Interviewer: The target is ribonuclease P protein component 2 from Aeropyrum: MRLRRLAGRRPRRRYVAFEVLSLDGPPPGKGEFEEALRGVYLKAFGAESLALARPRIVYYEEESGRGVVAVVRDYRYHILAALGLVRMAGGRRVLVVPLRTSGTVKGALRAFRSPGAPGRGGV

The starting design is a 65-residue minibinder: SSSSSMSSEEVKDFLINAKIGLKLLKKNGDSDKEIEKFKKIVIKILKKNGVPEEVQKEFKKKLNE

Co-folded model of the target and the binder:
């Protein structure tokens, strides 16, 4: 029952929570990061893989660099590798740390439930 | 064997992030077989960028630590 919608209509997806650590200044904007990630993915795996994987940033906090990327399930290993290839975004040197993988966005967002962290969920 | 686009520093940073990714896959309960798929992808990237086989072996060894 739980898989009927996925099998009949859409490819299964996986979600990777990550944090972008900027070495100088604030983290990159969502668009700047997404462009950098697509670029390293394309260079590493080619255009066909990128088109099939369809990575998309579905959550991104520009203040902290915390985000979640969605990818077609079979490409979760490719996106994990690509996150590690990002070294520049928005003209800044960055390090991207993967934090959690999940089959749902909600599950991935649990990576950001730190003790004492102020929450502004639901924006 | 001429070097491609990755410097030694870039390789080290990539492999550190690959180790983190491996730990996440194990924590998520991925099987050893699935984890080997990820390791193969990392190795393909190293080979494509002309990284010496010695470094590739070191990465594989450190994953068992």
């Amino acid at each position: 029952m739980r898989l009927r919608r996925l099998a009949g209509r859409r490819p299964r997806r996986r979600y990777v929570a990550f944090e972008v650590l900027s070495l100088d200044g604030p983290p990159p904007g969502k668009g700047e990061f997404e462009e950098a990630l697509r670029g390293v993915y394309l260079k590493a795996f080619g255009a066909e893989s990128l088109a099939l994987a369809r990575p998309r940033i579905v959550y991104y906090e520009e203040e902290s660099g915390r985000g979640v990327v969605a990818v077609v399930r079979d490409y979760r290993y490719h996106i994990l590798a690509a996150l590690g290839l990002v070294r520049m975004a928005g003209g800044r040197r960055v390090l991207v740390v993967p934090l959690r993988t999940s089959g749902t966005v909600k599950g991935a967002l649990r990576a950001f439930r730190s003790p004492g962290a102020p929450g502004r969920g639901g924006v | 064997s001429s070097s491609s686009s990755m410097s030694s520093e870039e390789v080290k940073d990539f492999l550190i992030n690959a180790k983190i990714g491996l730990k996440l896959l194990k924590k998520n309960g991925d099987s050893d077989k699935e984890i080997e798929k990820f390791k193969k992808i990392v190795i393909k990237i190293l080979k494509k960028n002309g990284v010496p086989e010695e470094v590739q072996k070191e990465f594989k060894k450190k994953l068992n630590e």

Where do they meet?

Designer: The binder's first helix crosses target G84, L85 and the strand around P98. Its second lies against target F45, Y77 and H78, with salt bridges at the margins. All structures here are computed, as is every gain or loss of binding; nothing is measured.

Interviewer: Does predicted binding rise after F14→L/K37→Y?

Designer: No, it stays about flat, so the starting design remains the current lead. In the first helix, leucine keeps phenylalanine's contact with target L85 but loses A81 and G84. In the second, tyrosine retains lysine's contact with target Y77 and adds H78. Loss and gain may cancel.

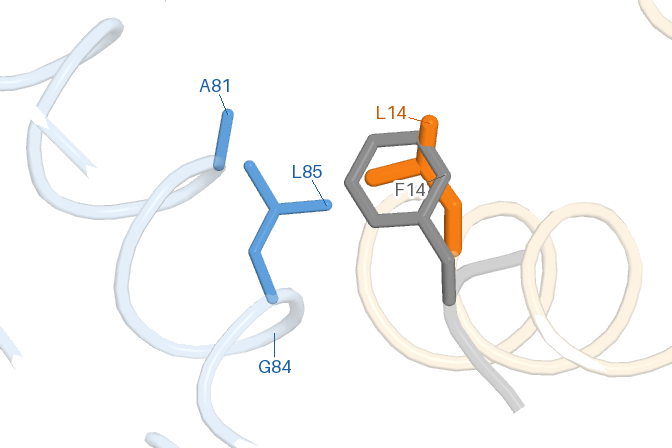
F14→L beside target A81, G84 and L85, with the old side chain gray, the new one orange and target residues blue. These views use one predicted model apiece and draw its polar contacts as dashes; only those that persist from model to model count as bonds in the text.

Interviewer: Verdict on N17→A?

Designer: Detrimental, by prediction. Binder N17, in the first helix, rests against target G84, and alanine yields no reliable pose. A methyl group probably cannot replace the amide's reach and polarity.

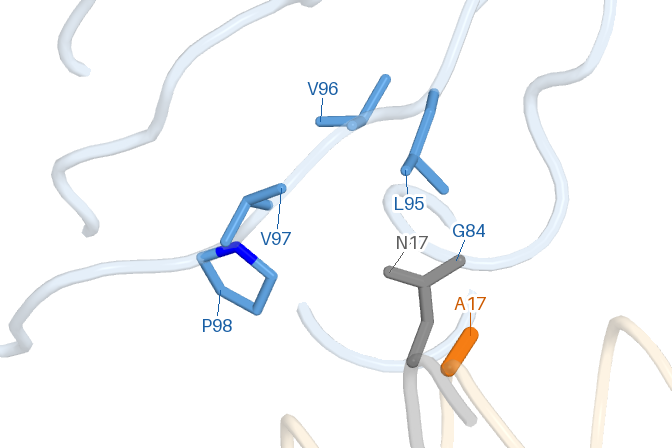
N17→A with target G84 and L95 through P98.

Interviewer: Does F14→L alone impair binding?

Designer: Yes, predicted binding is impaired. Leucine again touches only target L85, losing A81 and G84, which a flat ring seems to cover better. That suggests K37→Y compensated in the earlier pair.

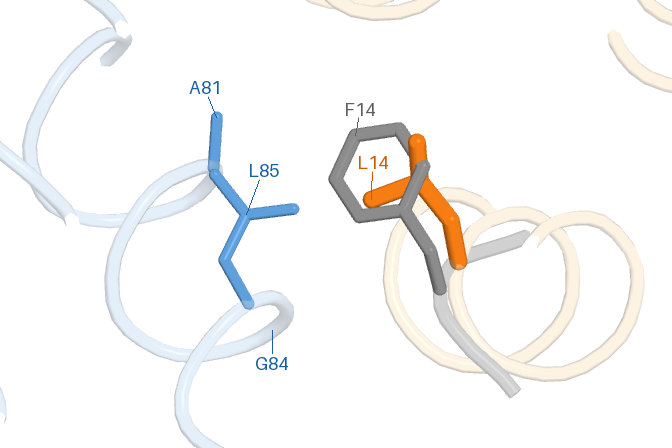
F14→L with target A81, G84 and L85.

Interviewer: Does binding rise after L24→E?

Designer: No, the prediction falls sharply. Binder L24, in the first helix, lies over target P98, L99 and R100, while the glutamate variant has no dependable placement. Burying a charge there is probably costly, even near an arginine.

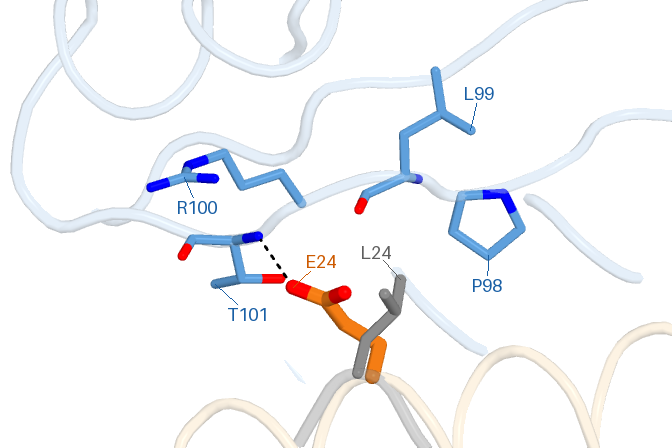
L24→E with target P98, L99, R100 and T101.

Interviewer: What is the verdict on F14→M/E34→M?

Designer: Predicted to be detrimental. This removes both the ring against target A81, G84 and L85 and the second-helix acid that pairs with target R76. The resulting pose is uncertain, and either substitution could be responsible.

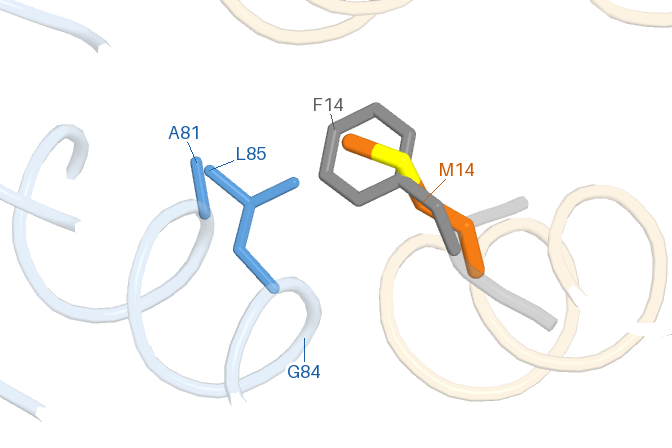
F14→M with target A81, G84 and L85.

Interviewer: Does N28→H impair binding?

Designer: Yes, modelled binding weakens. Late in the first helix, asparagine hydrogen-bonds to target T101. Histidine instead bonds to target R14 and touches S102. Those contacts alone do not explain the decline.

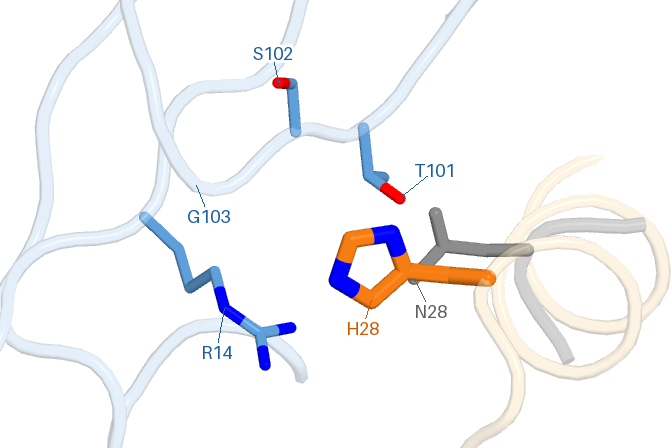
N28→H with target R14, T101, S102 and G103.

Interviewer: Does L25→W raise binding?

Designer: No, predicted binding drops steeply. Binder L25, in the first helix, nestles against target Y77 and L80. Tryptophan gives no trustworthy pose, plausibly because its double ring needs more room.

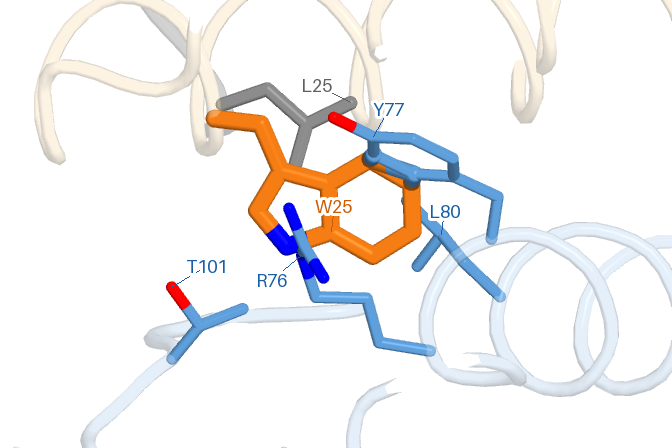
L25→W with target R76, Y77, L80 and T101.

Interviewer: Verdict on G21→S?

Designer: Strongly beneficial in the prediction, and this becomes the current lead. Glycine, in the first helix, only grazes target P98, whereas serine reaches L80. It may fill a small gap and steady the helix, although binder D13 packs less against target R87.

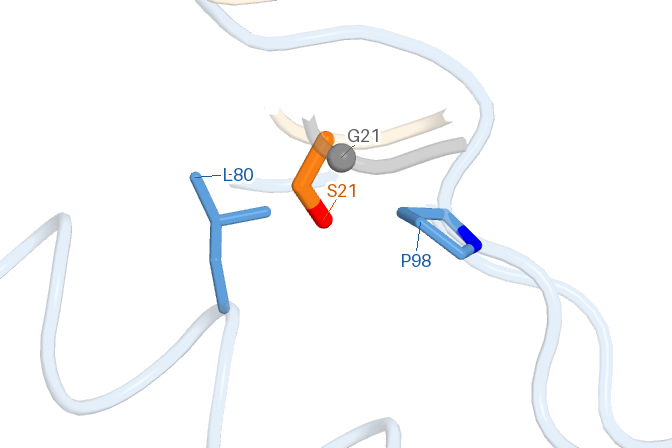
G21→S with target L80 and P98.

Interviewer: Does N28→K impair binding?

Designer: No, predicted binding is left intact, and the lead stands. In this lead, binder N28 only brushes target T101. Lysine skims T101, S102 and G103, so neither side chain appears to contribute much.

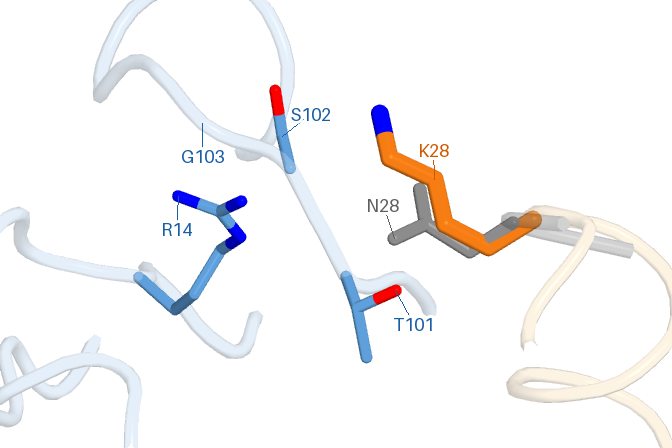
N28→K with target R14, T101, S102 and G103.

Interviewer: Does binding rise after D30→R/F38→L?

Designer: No, computed binding falls a long way, and the pose becomes unreliable. Binder D30, in the loop between helices, pairs with target R76 and hydrogen-bonds to Y77. Binder F38, in the second helix, covers target Y77, L80 and A81. Charge repulsion and lost packing are both plausible, but inseparable here.

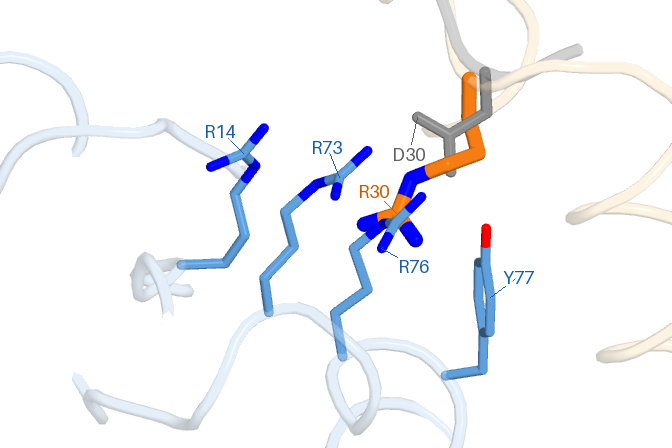
D30→R, with the variant laid onto the earlier design's pose, near target R14, R73, R76 and Y77.

Interviewer: Your verdict on S2→Q/K48→G?

Designer: Beneficial, as modelled, so both carry forward. In the N-terminal tail, glutamine just reaches target K43, where serine had no stable contact. In the second helix, glycine gives up lysine's hydrogen bonds to the backbone of target K43 and A44. The contacts do not explain the gain, and neither substitution can take sole credit.

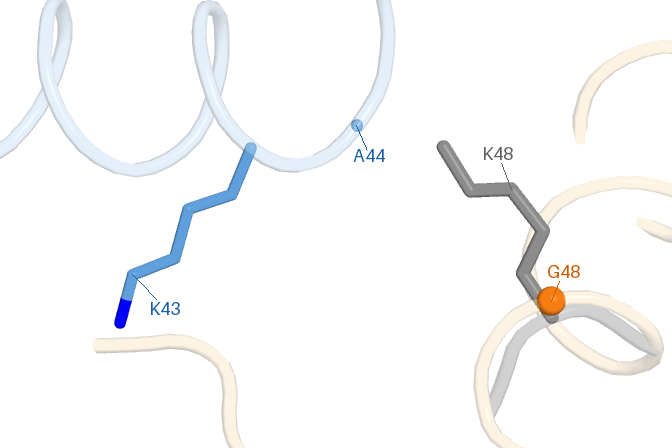
K48→G with target K43 and A44.

Interviewer: Does N49→Y impair binding?

Designer: No, the prediction holds about level, and the lead is unchanged. Asparagine, at the end of the second helix, has no consistent partner. Tyrosine leans on target K43, but that peripheral contact apparently adds little.

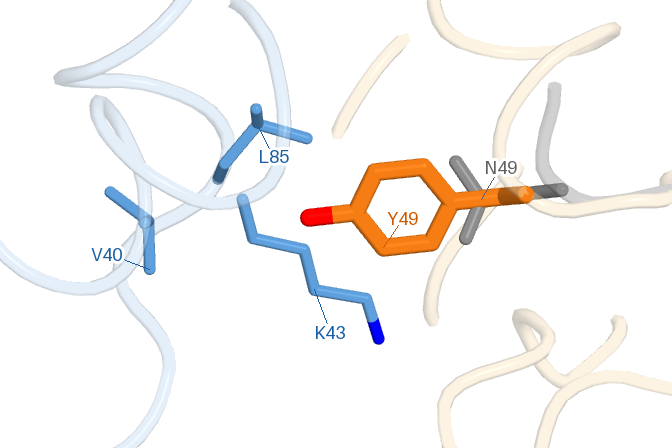
N49→Y with target V40, K43 and L85.

Interviewer: Does binding rise with F14→W?

Designer: No, it is predicted to fall sharply. Tryptophan still touches target A81, G84 and L85, but binder F38 loses target L80 and A81, and binder D13 loses target L95. The larger ring may prop the helices away from the surface.

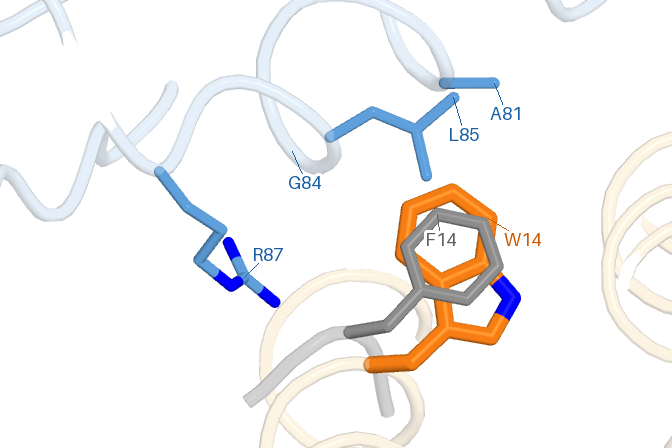
F14→W with target A81, G84, L85 and R87.

Interviewer: Verdict on Q2→F/L25→F?

Designer: Detrimental, according to the model. The tail loses its faint touch on target K43. Binder F25 keeps target Y77 and L80 and adds R76, yet binder F38 leaves target L80 and binder I41 leaves target Y77. Crowding at 25 would fit the tryptophan result, though the tail substitution may contribute.

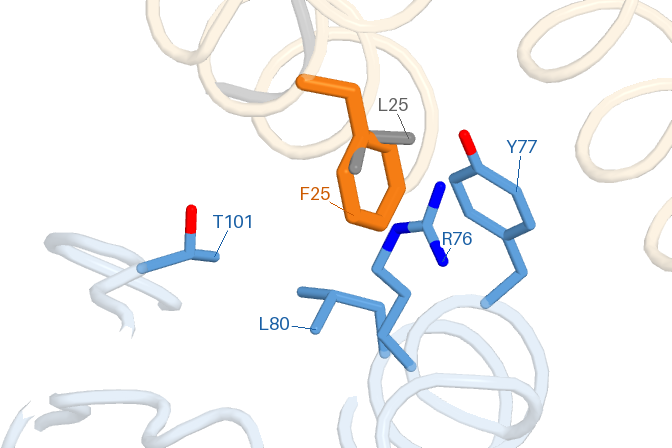
L25→F with target R76, Y77, L80 and T101.

Interviewer: Does D30→P impair binding?

Designer: Yes, severely, in the prediction. Proline can supply neither aspartate's salt bridge to target R76 nor its hydrogen bond to Y77, and it may distort the loop. Binder E34 picks up a bond to target Y77, but binder F38 loses target L80.

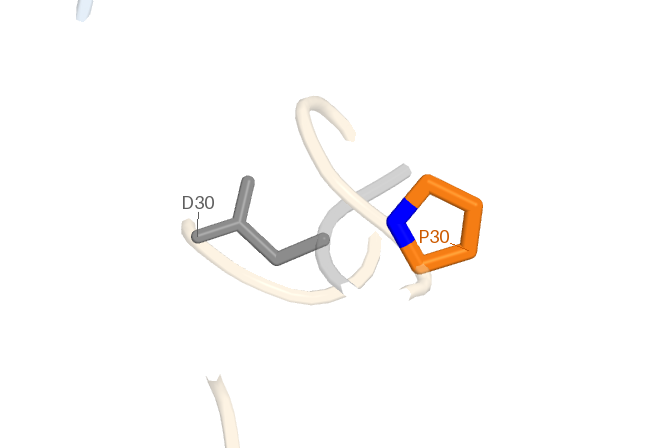
D30→P, with the old binder laid onto the new pose and no target residue close enough to draw.

Interviewer: Does binding rise after S21→G?

Designer: No, predicted binding falls substantially. Glycine loses target L80 and merely grazes P98 again, while binder D13 loses target L95. The reversal supports serine's value in this background too.

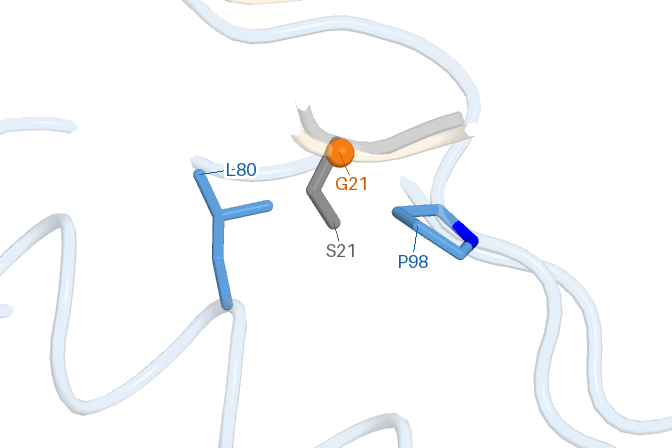
S21→G with target L80 and P98.

Interviewer: And the verdict on F14→M alone?

Designer: Predicted to be detrimental. Like leucine, methionine keeps target L85 but misses A81 and G84. Binder N17 also loses a hydrogen bond to the target V96 backbone, and binder F38 loses target L80. A flexible chain seems a poor stand-in for the ring.

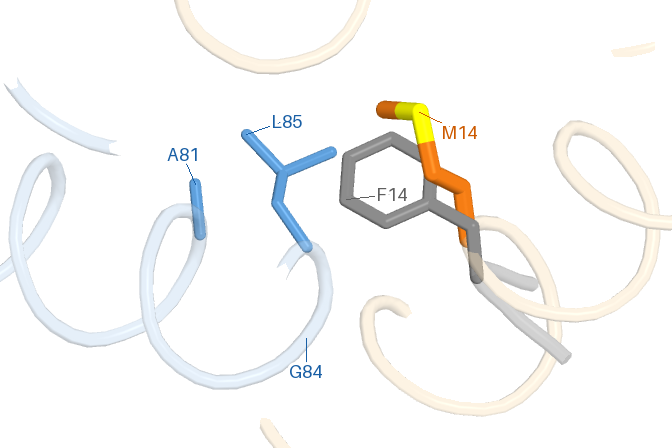
F14→M with target A81, G84 and L85.

Interviewer: Does I45→G impair binding?

Designer: No, it improves predicted binding and becomes the current lead. Isoleucine, in the second helix, sits against target F45 and L85; glycine hardly reaches A44 and F45. Binder M6 now meets target L85, binder S4 forms a backbone hydrogen bond with target K43, and binder D13 regains packing on target R87. Removing bulk may let the tail settle in. Some contacts go, including binder S21 with target L80, binder F38 with target A81 and binder D30's salt bridge.

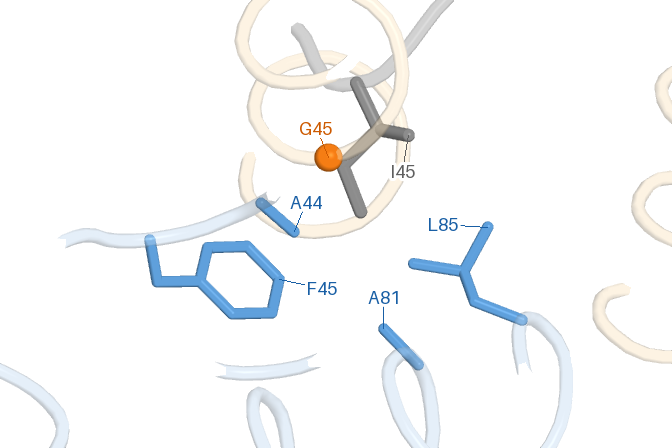
I45→G with target A44, F45, A81 and L85.

Interviewer: Which design is best overall?

Designer: That one, carrying S2→Q/G21→S/I45→G/K48→G. Its modelled interface is confident, and its predicted binding is far better than the start's. Its sequence is: SQSSSMSSEEVKDFLINAKISLKLLKKNGDSDKEIEKFKKIVIKGLKGNGVPEEVQKEFKKKLNE

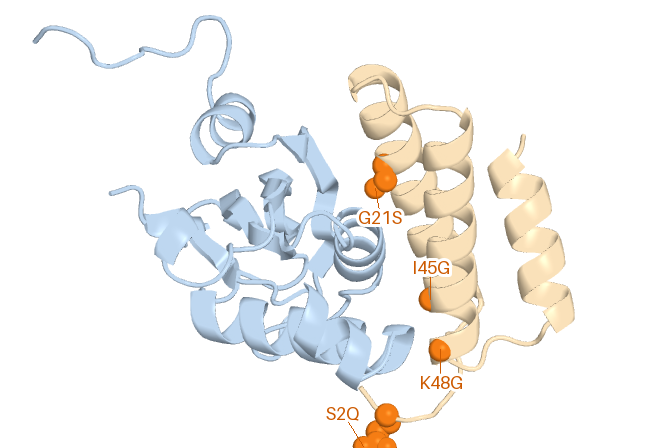
The final complex, target pale blue and binder pale orange, with side chains that differ from the start as orange spheres.

Interviewer: What does this target want from a binder?

Designer: The predictions favor closely fitted hydrophobic side chains: phenylalanine at binder 14 over target A81, G84 and L85, leucine at 24 over P98 and L99, and leucine at 25 against Y77 and L80. Binder F38 and I41 extend that surface around target Y77, though neither is varied alone.

They also favor asparagine at binder 17, bonding to the target V96 backbone, and serine over glycine at 21, although its contact with target L80 does not persist. Binder D30 and E34 place acids beside target Y77 and R76. Glycine at binder 45 appears to leave room for the tail, while lysine at 28 and tyrosine at 49 are merely tolerated.

They disfavor leucine, methionine or tryptophan at binder 14, alanine at 17, glutamate at 24, large rings at 25, histidine at 28 and proline at 30. An added contact is no guarantee of better predicted binding, especially when neighboring residues lose theirs.